A minibinder against the receptor-like kinase At3g47110

The starting design is a 93-residue minibinder that lays one strand alongside a strand of its target and folds a helix over the neighbouring surface. The target is a segment of the rosid receptor-like protein kinase At3g47110. All structures and binding effects described here are computed, not measured.

Target sequence: MESPNITIDQFALLALKANVHDPQNLLATNWSISTSVCNWIGVSCGSKHLRVTALSLSIMSLTGTIPPHLGNLSFLSWLDIKNNSFQGSLRVELTHLHWLKYISFAKNNFIGEIPSWFDSFPKLESLFLHDNYFSGVLPSSLCYLPKL

Starting binder: DDDDDDDDDDLRETFEYVEEGGKLYLVNRFYNGDEIILEIKYEIKPDSDEPELKVDIYFNLGKNGKRVKFSRKRFRKLLKESIDEINAFPKSE

In silico complex, binder last:
């Protein structure tokens, strides 16, 4: 019997799927409610608690936006969506992900200012934002990343 | 809390102009020894009246088990000075 908590993770990932265009049909054919979230391409779960801990969608030719629902993946520690064509602004709801150690948004089409809230990730060790369309000022909060 | 004069420190900061893919960038890097731990990259567009900055950030604060051999206070101070200098650059409208 699946935990109700994994259903939260499933819903968040289905929201992501609905916000992306997937010309290679990588997510469209694999991310199905008829299969376990922990077996979805790019998705890894903890071996004991079975919640999603890693999302790795690098180099998949995805376009679209990051929905706020991604902030519901409460156990996520590794988020890598580099080298796609994601666009729009980064979502403040990501600050709900207190276990994040690794974030790569590199090589996408993100816009807007670099968020001032990356210091909200107490375990963050790696952050890659390069090769996007960020503009404006650098937030001074980058000086206060907890692992810095 | 004033350790700015530590000469044994592995922390290095560089500013370099770098050409990639036909574009010119100003790159600010911080190193721990030979390892890049932070890079901030700005696009310079030489055919405009003002430089256009495209801010890219690359942190790798190291989970590789390697010990950091520099003062965190010194790193934070230098980074803040670099951010303030960069934010003083004119921006394209």
């Amino acid at each position: 019997m699946e935990s109700p908590n994994i259903t939260i993770d499933q819903f968040a990932l289905l929201a992501l799927k609905a916000n992306v265009h997937d010309p290679q049909n990588l997510l469209a054919t694999n991310w199905s409610i008829s299969t376990s979230v922990c077996n979805w391409i790019g998705v890894s779960c903890g071996s004991k608690h079975l919640r999603v801990t890693a999302l790795s969608l690098s180099i998949m030719s995805l376009t679209g936006t990051i929905p706020p629902h991604l902030g519901n993946l409460s156990f996520l520690s590794w988020l890598d969506i580099k080298n796609n064509s994601f666009q729009g602004s980064l979502r403040v709801e990501l600050t709900h992900l207190h276990w994040l150690k690794y974030i790569s948004f590199a090589k996408n089409n993100f816009i807007g200012e670099i968020p001032s809230w990356f210091d909200s990730f107490p375990k963050l060790e790696s952050l890659f934002l390069h090769d996007n369309y960020f503009s404006g000022v650098l937030p001074s909060s980058l000086c206060y990343l907890p692992k810095l | 809390d004033d350790d700015d004069d530590d000469d044994d420190d592995d922390l290095r900061e560089t500013f370099e102009y770098v050409e990639e893919g036909g574009k010119l960038y100003l790159v600010n890097r911080f190193y721990n020894g030979d390892e890049i731990i932070l890079e901030i990259k700005y696009e310079i567009k030489p055919d405009s009246d003002e430089p256009e900055l495209k801010v890219d950030i690359y942190f790798n604060l190291g989970k590789n088990g390697k010990r950091v051999k520099f003062s965190r206070k010194r790193f934070r101070k230098l980074l803040k000075e670099s951010i303030d200098e960069i934010n003083a650059f004119p921006k394209s409208e």

Every target residue discussed is numbered above 100, so lower numbers always belong to the binder. The binder's fourth strand and the loop after it, Val55 to Leu61, make backbone hydrogen bonds with the target's Glu125, Leu127, Leu129 and His130. Its helix, from Arg72 to Asn87, runs past Leu148, Cys143, Leu138 and Val137. Each variant is compared with the parent sequence, meaning the best design up to that point.

The first variant is F59Y/L61Q/K63M. Phe59, on the strand, rests against Leu127 and Leu145; Leu61 touches Glu125, Lys147 and Leu148; Lys63 has no consistent partner. Grafting these mutations onto the parent sequence loosens its predicted grip. The variant cannot be placed reliably on the target. Added polarity among the leucines is a plausible cause, though no single mutation is isolated.

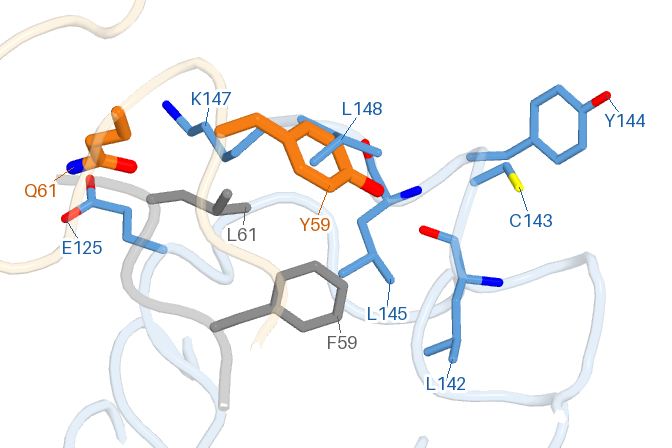
F59Y/L61Q near target Glu125, Leu145 and Leu148, with the variant laid onto the earlier pose; old side chains are gray, new ones orange and target residues blue. Throughout, dashed lines are the polar contacts of just the one model drawn; the description keeps to bonds found in a majority of the models.

F59L alone changes the ring that meets Leu127 and Leu145. Predicted binding is preserved, and the parent sequence stays. Leucine still touches Leu127 but loses Leu145 and the backbone bond, so an aromatic ring seems dispensable here.

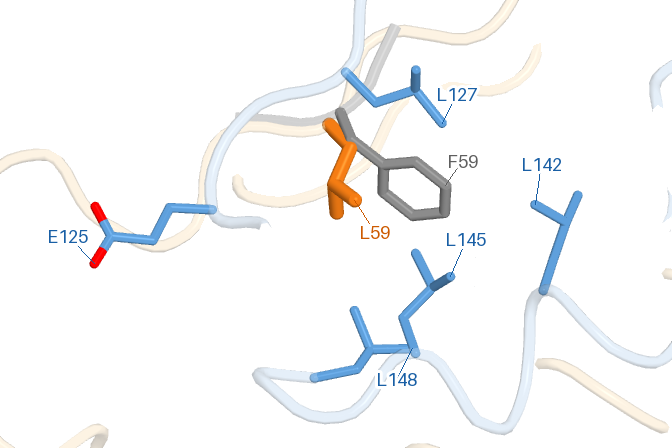
F59L with target Leu127, Leu145 and Leu148.

I83T alters a helix residue that lies against Leu138. Modelled binding worsens, and no dependable pose emerges. Threonine is branched like isoleucine but smaller and polar, and its hydroxyl probably suits a leucine neighbour poorly.

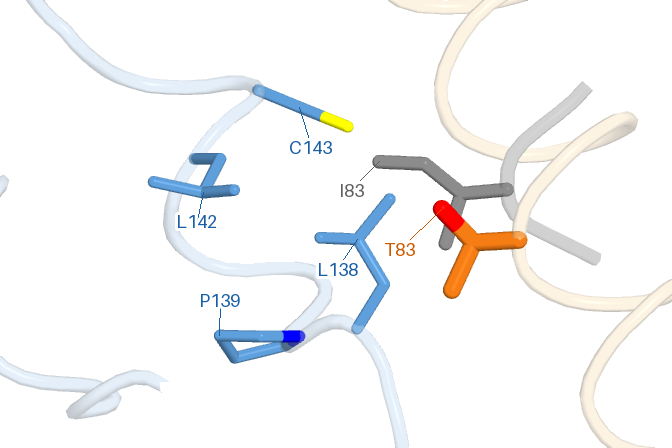
I83T with target Leu138, Pro139 and Leu142.

In Y58F/K63L/K91F, the strand's Tyr58 starts against Phe128, Lys63 is free, and Lys91 on the helix grazes Gly136 and Val137. Predicted binding is steady, and the variant is not kept. Neither new phenylalanine finds a lasting partner, Leu63 only brushes Lys147, and the strand loses hydrogen bonds to Leu129 and Asp131. The added hydrophobic surface apparently goes unused.

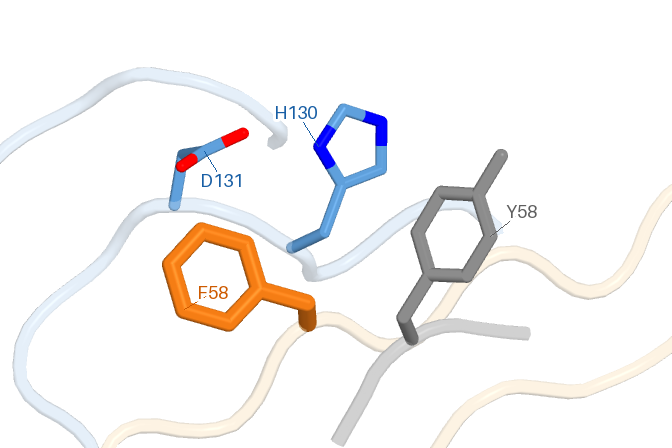
Y58F near target His130 and Asp131, with the old binder laid onto the new pose.

F59L/K80R/K91A changes Phe59, against Leu127 and Leu145, along with two helix lysines that skim the target, Lys80 at Cys143 and Lys91 at Gly136 and Val137. Computed engagement is comparable to that of the parent sequence, which stays. The pose is too uncertain to interpret.

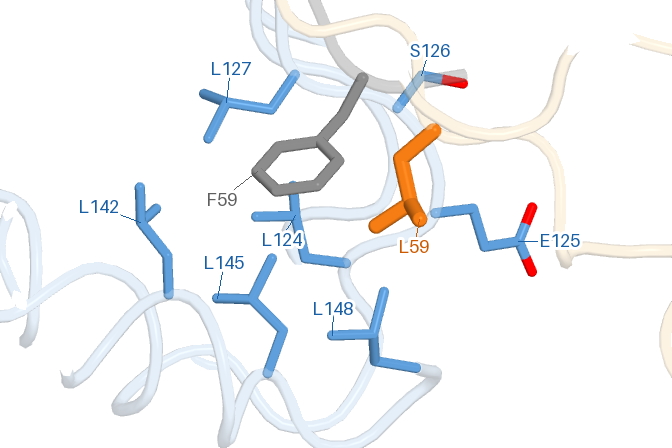
F59L with target Leu127, Leu142 and Leu145.

Y58M/F59L/L79F changes Tyr58 on Phe128, Phe59 on Leu127 and Leu145, and the helix's Leu79 on Cys143. This variant is predicted to rank far above the parent sequence as a binder, and replaces it. Met58 spans Phe128 and His130, Leu59 holds the backbone bond to Leu127 and touches Leu148, and Phe79 reaches Leu142, Cys143 and Leu148. Val55 also gains a backbone bond to Phe134. A smaller side chain at 59 may make room for the ring at 79, although the mutations cannot be separated here.

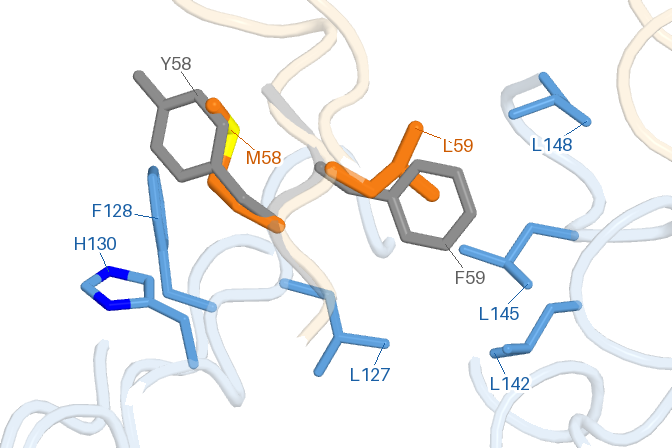
Y58M/F59L with target Leu127, Phe128, His130 and Leu148.

I57R/M58D acts on the middle of the strand, where Ile57 lies against Leu129 and bonds to the backbone of Leu129 and His130, and Met58 covers Phe128 and His130. Introducing the pair greatly weakens the predicted hold, leaving no credible pose. Both put charge against largely nonpolar surface, which probably costs more in lost hydration than it returns.

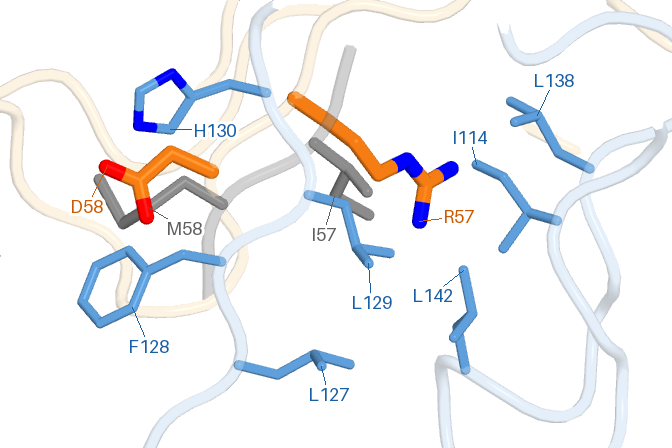
I57R/M58D with target Phe128, Leu129 and His130.

Next is D56T/L61N. Asp56 touches His130 and hydrogen-bonds to the backbone of Asp131, despite their like charges; Leu61 meets Glu125 and Leu148. Modelled binding is severely impaired, with no settled placement. Any relief of charge repulsion may be outweighed by losing the aspartate's hydrogen bond, the leucine's packing, or both.

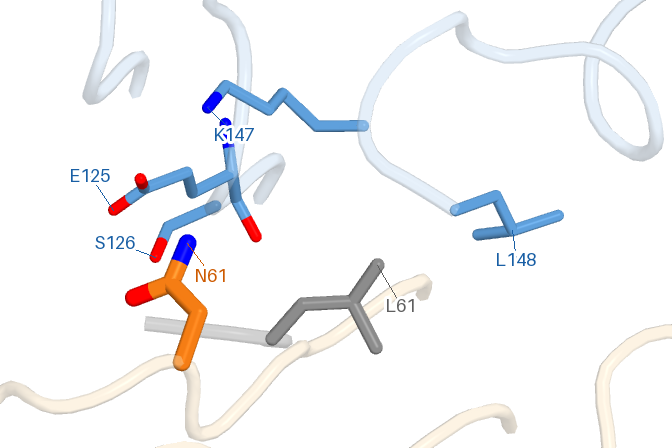
L61N near target Glu125, Lys147 and Leu148, with the variant laid onto the earlier pose.

P90R changes a proline late in the helix that has no regular contact with the target. Predicted binding improves, and the mutation joins the parent sequence. Arg90 hydrogen-bonds to the backbone of Gly136, while Lys54 gains a bond to the backbone of Asn132 and Val55 settles against Ser135. The long side chain likely extends the interface, and removing proline may also steady the helix.

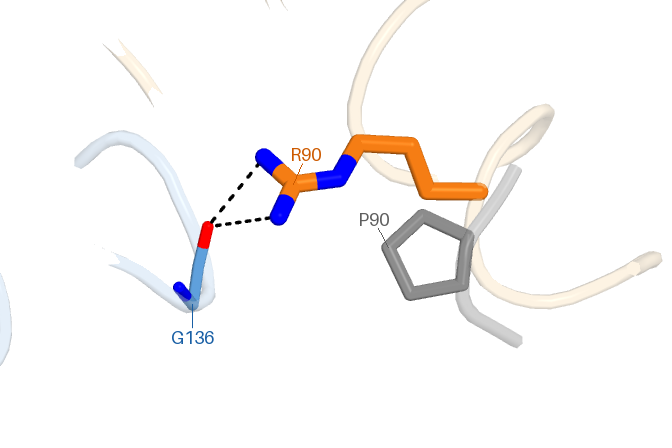
P90R with target Gly136.

E52Y replaces a loop glutamate that now hydrogen-bonds to Ser135. Computed binding is level, and Glu52 stays. Tyrosine makes only glancing contact with the serine, suggesting that this peripheral hydrogen bond contributes little.

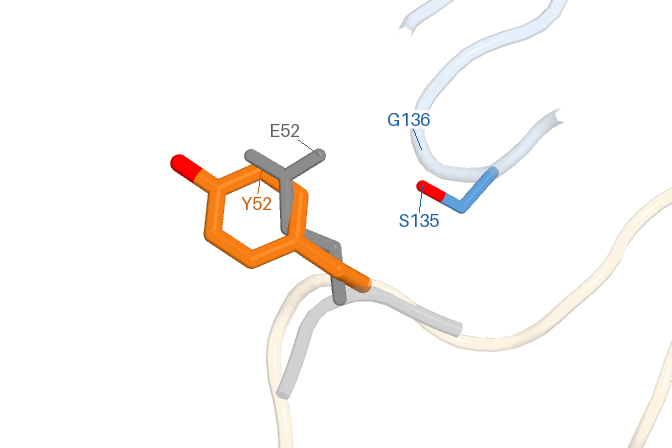
E52Y with target Ser135 and Gly136.

F79L restores the original leucine where the ring touches Leu142, Cys143 and Leu148. Predicted engagement falls far below that of the parent sequence. Leu79 reaches only Cys143, Leu59 shifts from Leu148 to Leu127, and contacts with Ser135 disappear. This single reversion shows that Phe79 matters in this background, probably because it fills a hydrophobic hollow that leucine cannot span.

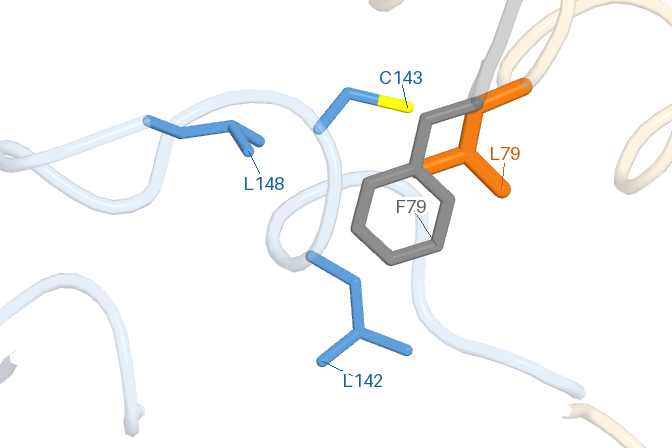
F79L with target Leu142, Cys143 and Leu148.

E52P/K54H/K80H changes Glu52, bonded to Ser135, Lys54, bonded to the Asn132 backbone, and Lys80, now resting on Cys143. The variant likely ranks below the parent sequence as a binder. His54 keeps its bond and His80 spreads across Ser140, Cys143 and Tyr144, but Pro52 has no stable contact and the binder's Ile40 leaves Leu138. Proline might distort the loop, but the contacts do not identify a cause.

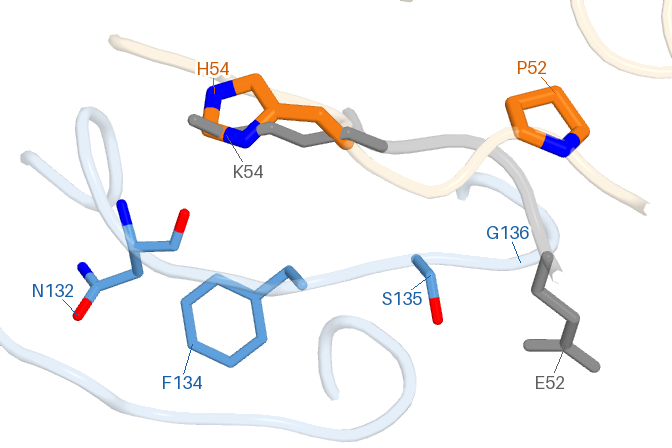
E52P/K54H with target Asn132, Phe134 and Ser135.

K54R/R72K exchanges basic residues at opposite ends of the interface: Lys54 bonds to Asn132, and Arg72 on the helix just brushes Lys147 and Leu148. The pair tightens the predicted grip and is carried forward. Arg54 keeps the bond and also lies against Tyr133, Lys72 packs against Leu148, and Gly62 gains a backbone bond to Glu125. Arginine's flat guanidinium often suits an aromatic neighbour, but either mutation could be responsible.

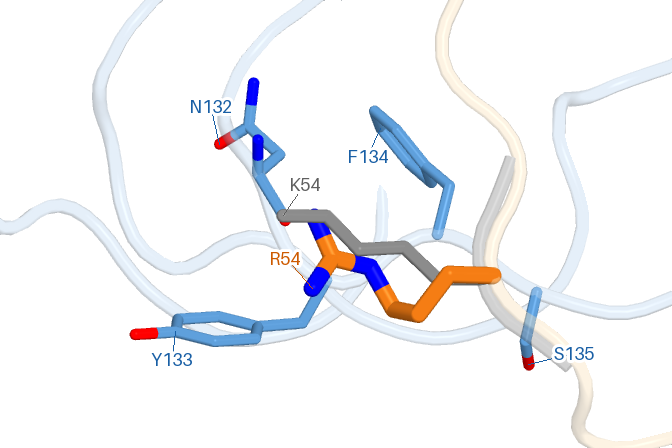
K54R with target Asn132 and Tyr133.

M58W changes the methionine lying across Phe128 and His130. Modelled binding is heavily impaired. Tryptophan touches the same residues, but farther along Leu53 loses a backbone bond to Gly136 and Val55 leaves Ser135. The rigid, bulky ring may displace the strand where methionine can adapt.

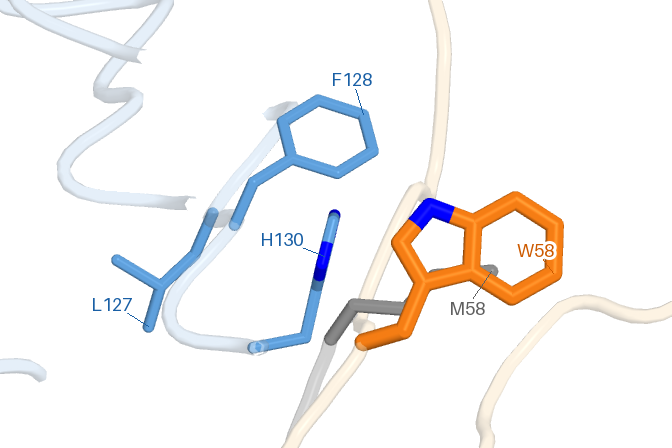
M58W with target Phe128 and His130.

D56A/M58E/K80Q changes Asp56 at His130 and Asp131, Met58 at Phe128 and His130, and Lys80 at Cys143. Predicted binding worsens sharply, and the pose is unresolved. Alanine cannot make the aspartate's side-chain hydrogen bond, and glutamate brings charge up to Phe128. Both are reasonable suspects, though neither is tested alone.

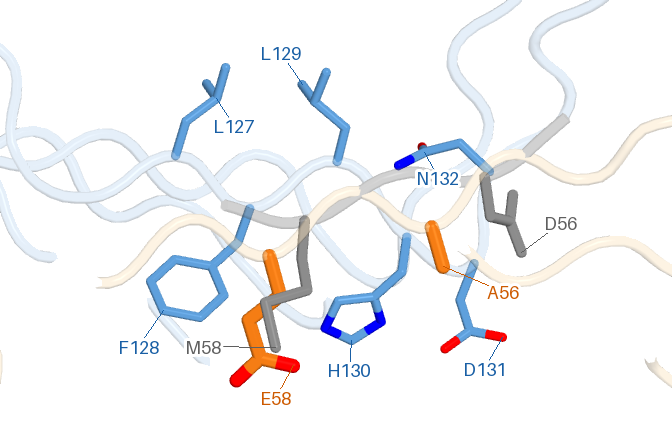
D56A/M58E with target Phe128, His130 and Asp131.

I83V shortens a side chain that now touches Leu138, Pro139, Ser140 and Cys143. Computed binding is steady, and Ile83 stays. Valine retains Leu138 and Cys143, while Lys80 picks up Tyr144 and Gly62 loses its bond to Glu125. Threonine, nearly the same shape, fared worse in the starting design, so nonpolar character seems more important here than size.

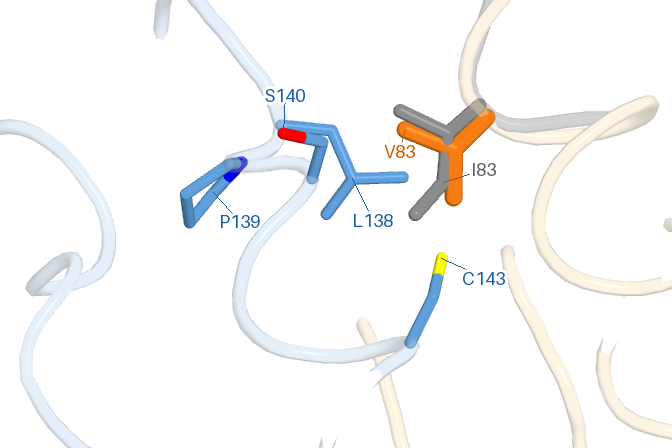
I83V with target Leu138, Pro139, Ser140 and Cys143.

N87M changes the helix asparagine that touches Val137 and hydrogen-bonds to the backbone of Leu138. Predicted engagement is greatly reduced, and no trustworthy pose remains. Methionine cannot replace the amide's hydrogen bonding, which probably satisfies the target's backbone and helps position the helix.

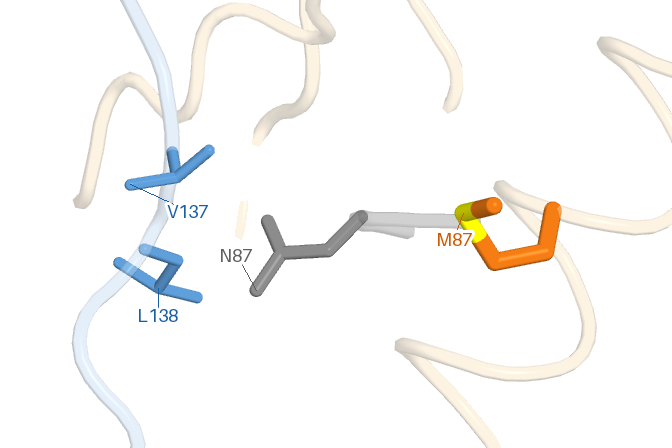
N87M near target Val137 and Leu138, with the variant laid onto the earlier pose.

G62V adds a side chain to the loop glycine whose backbone bonds to Glu125. The variant is predicted to rank above the parent sequence as a binder, and is kept. Val62 packs against Glu125 in place of that bond. Leu61 gains contact with Lys147, Arg67 bonds to the Lys147 backbone and Arg90 packs against Gly136, while Arg76 loses a bond to Leu148. Valine may stiffen the loop as well as add contact surface.

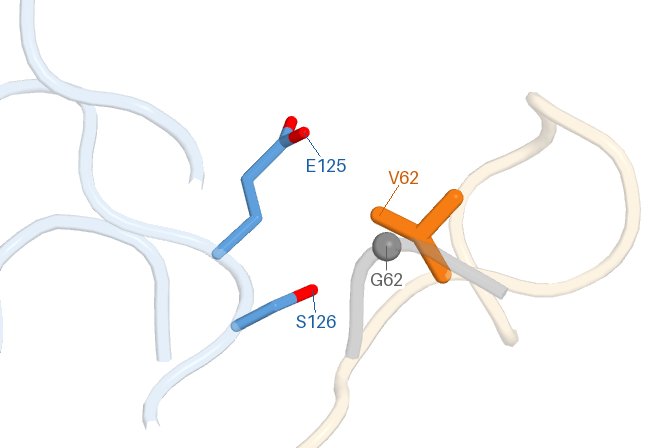
G62V with target Glu125 and Ser126.

The best design overall therefore carries K54R/Y58M/F59L/G62V/R72K/L79F/P90R. It is predicted to bind far better than the starting design, and its interface is modelled with confidence.

Final binder: DDDDDDDDDDLRETFEYVEEGGKLYLVNRFYNGDEIILEIKYEIKPDSDEPELRVDIMLNLVKNGKRVKFSKKRFRKLFKESIDEINAFRKSE

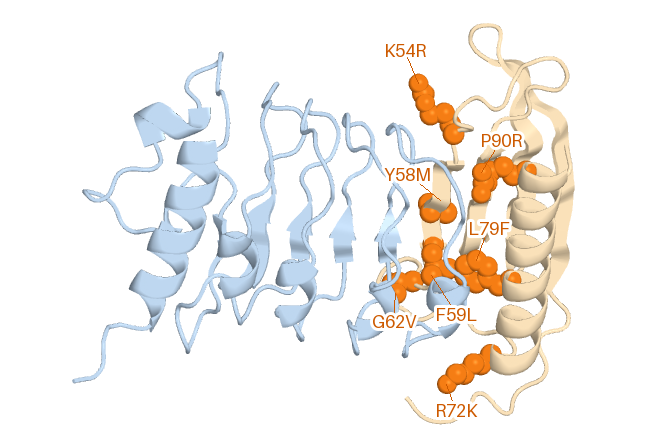
The final complex, with the target pale blue, the binder pale orange and side chains that differ from the start as orange spheres.

The predictions favor a binder that pairs its backbone with the target from Glu125 to Gly136 and covers the hydrophobic surface between Leu138 and Leu148 with a helix. Along the strand and its adjoining loop, they favor nonpolar side chains: isoleucine at 57 against Leu129, flexible methionine at 58 across Phe128 and His130, and leucines at 59 and 61 toward Leu148. On the helix, they favor phenylalanine over leucine at 79, against Leu142 and Cys143, and isoleucine or valine at 83, against Leu138.

Polar side chains do best where they meet the target's backbone, most clearly Asn87 at Leu138 and Arg90 at Gly136. Asp56 and Arg54 make similar bonds, though they were changed only in combination. Valine is preferred to glycine at 62, while position 52 tolerates tyrosine. The predictions argue against tryptophan at 58, threonine at 83 and methionine at 87 and, less directly, against charge at 57 or 58 and polar residues at 61.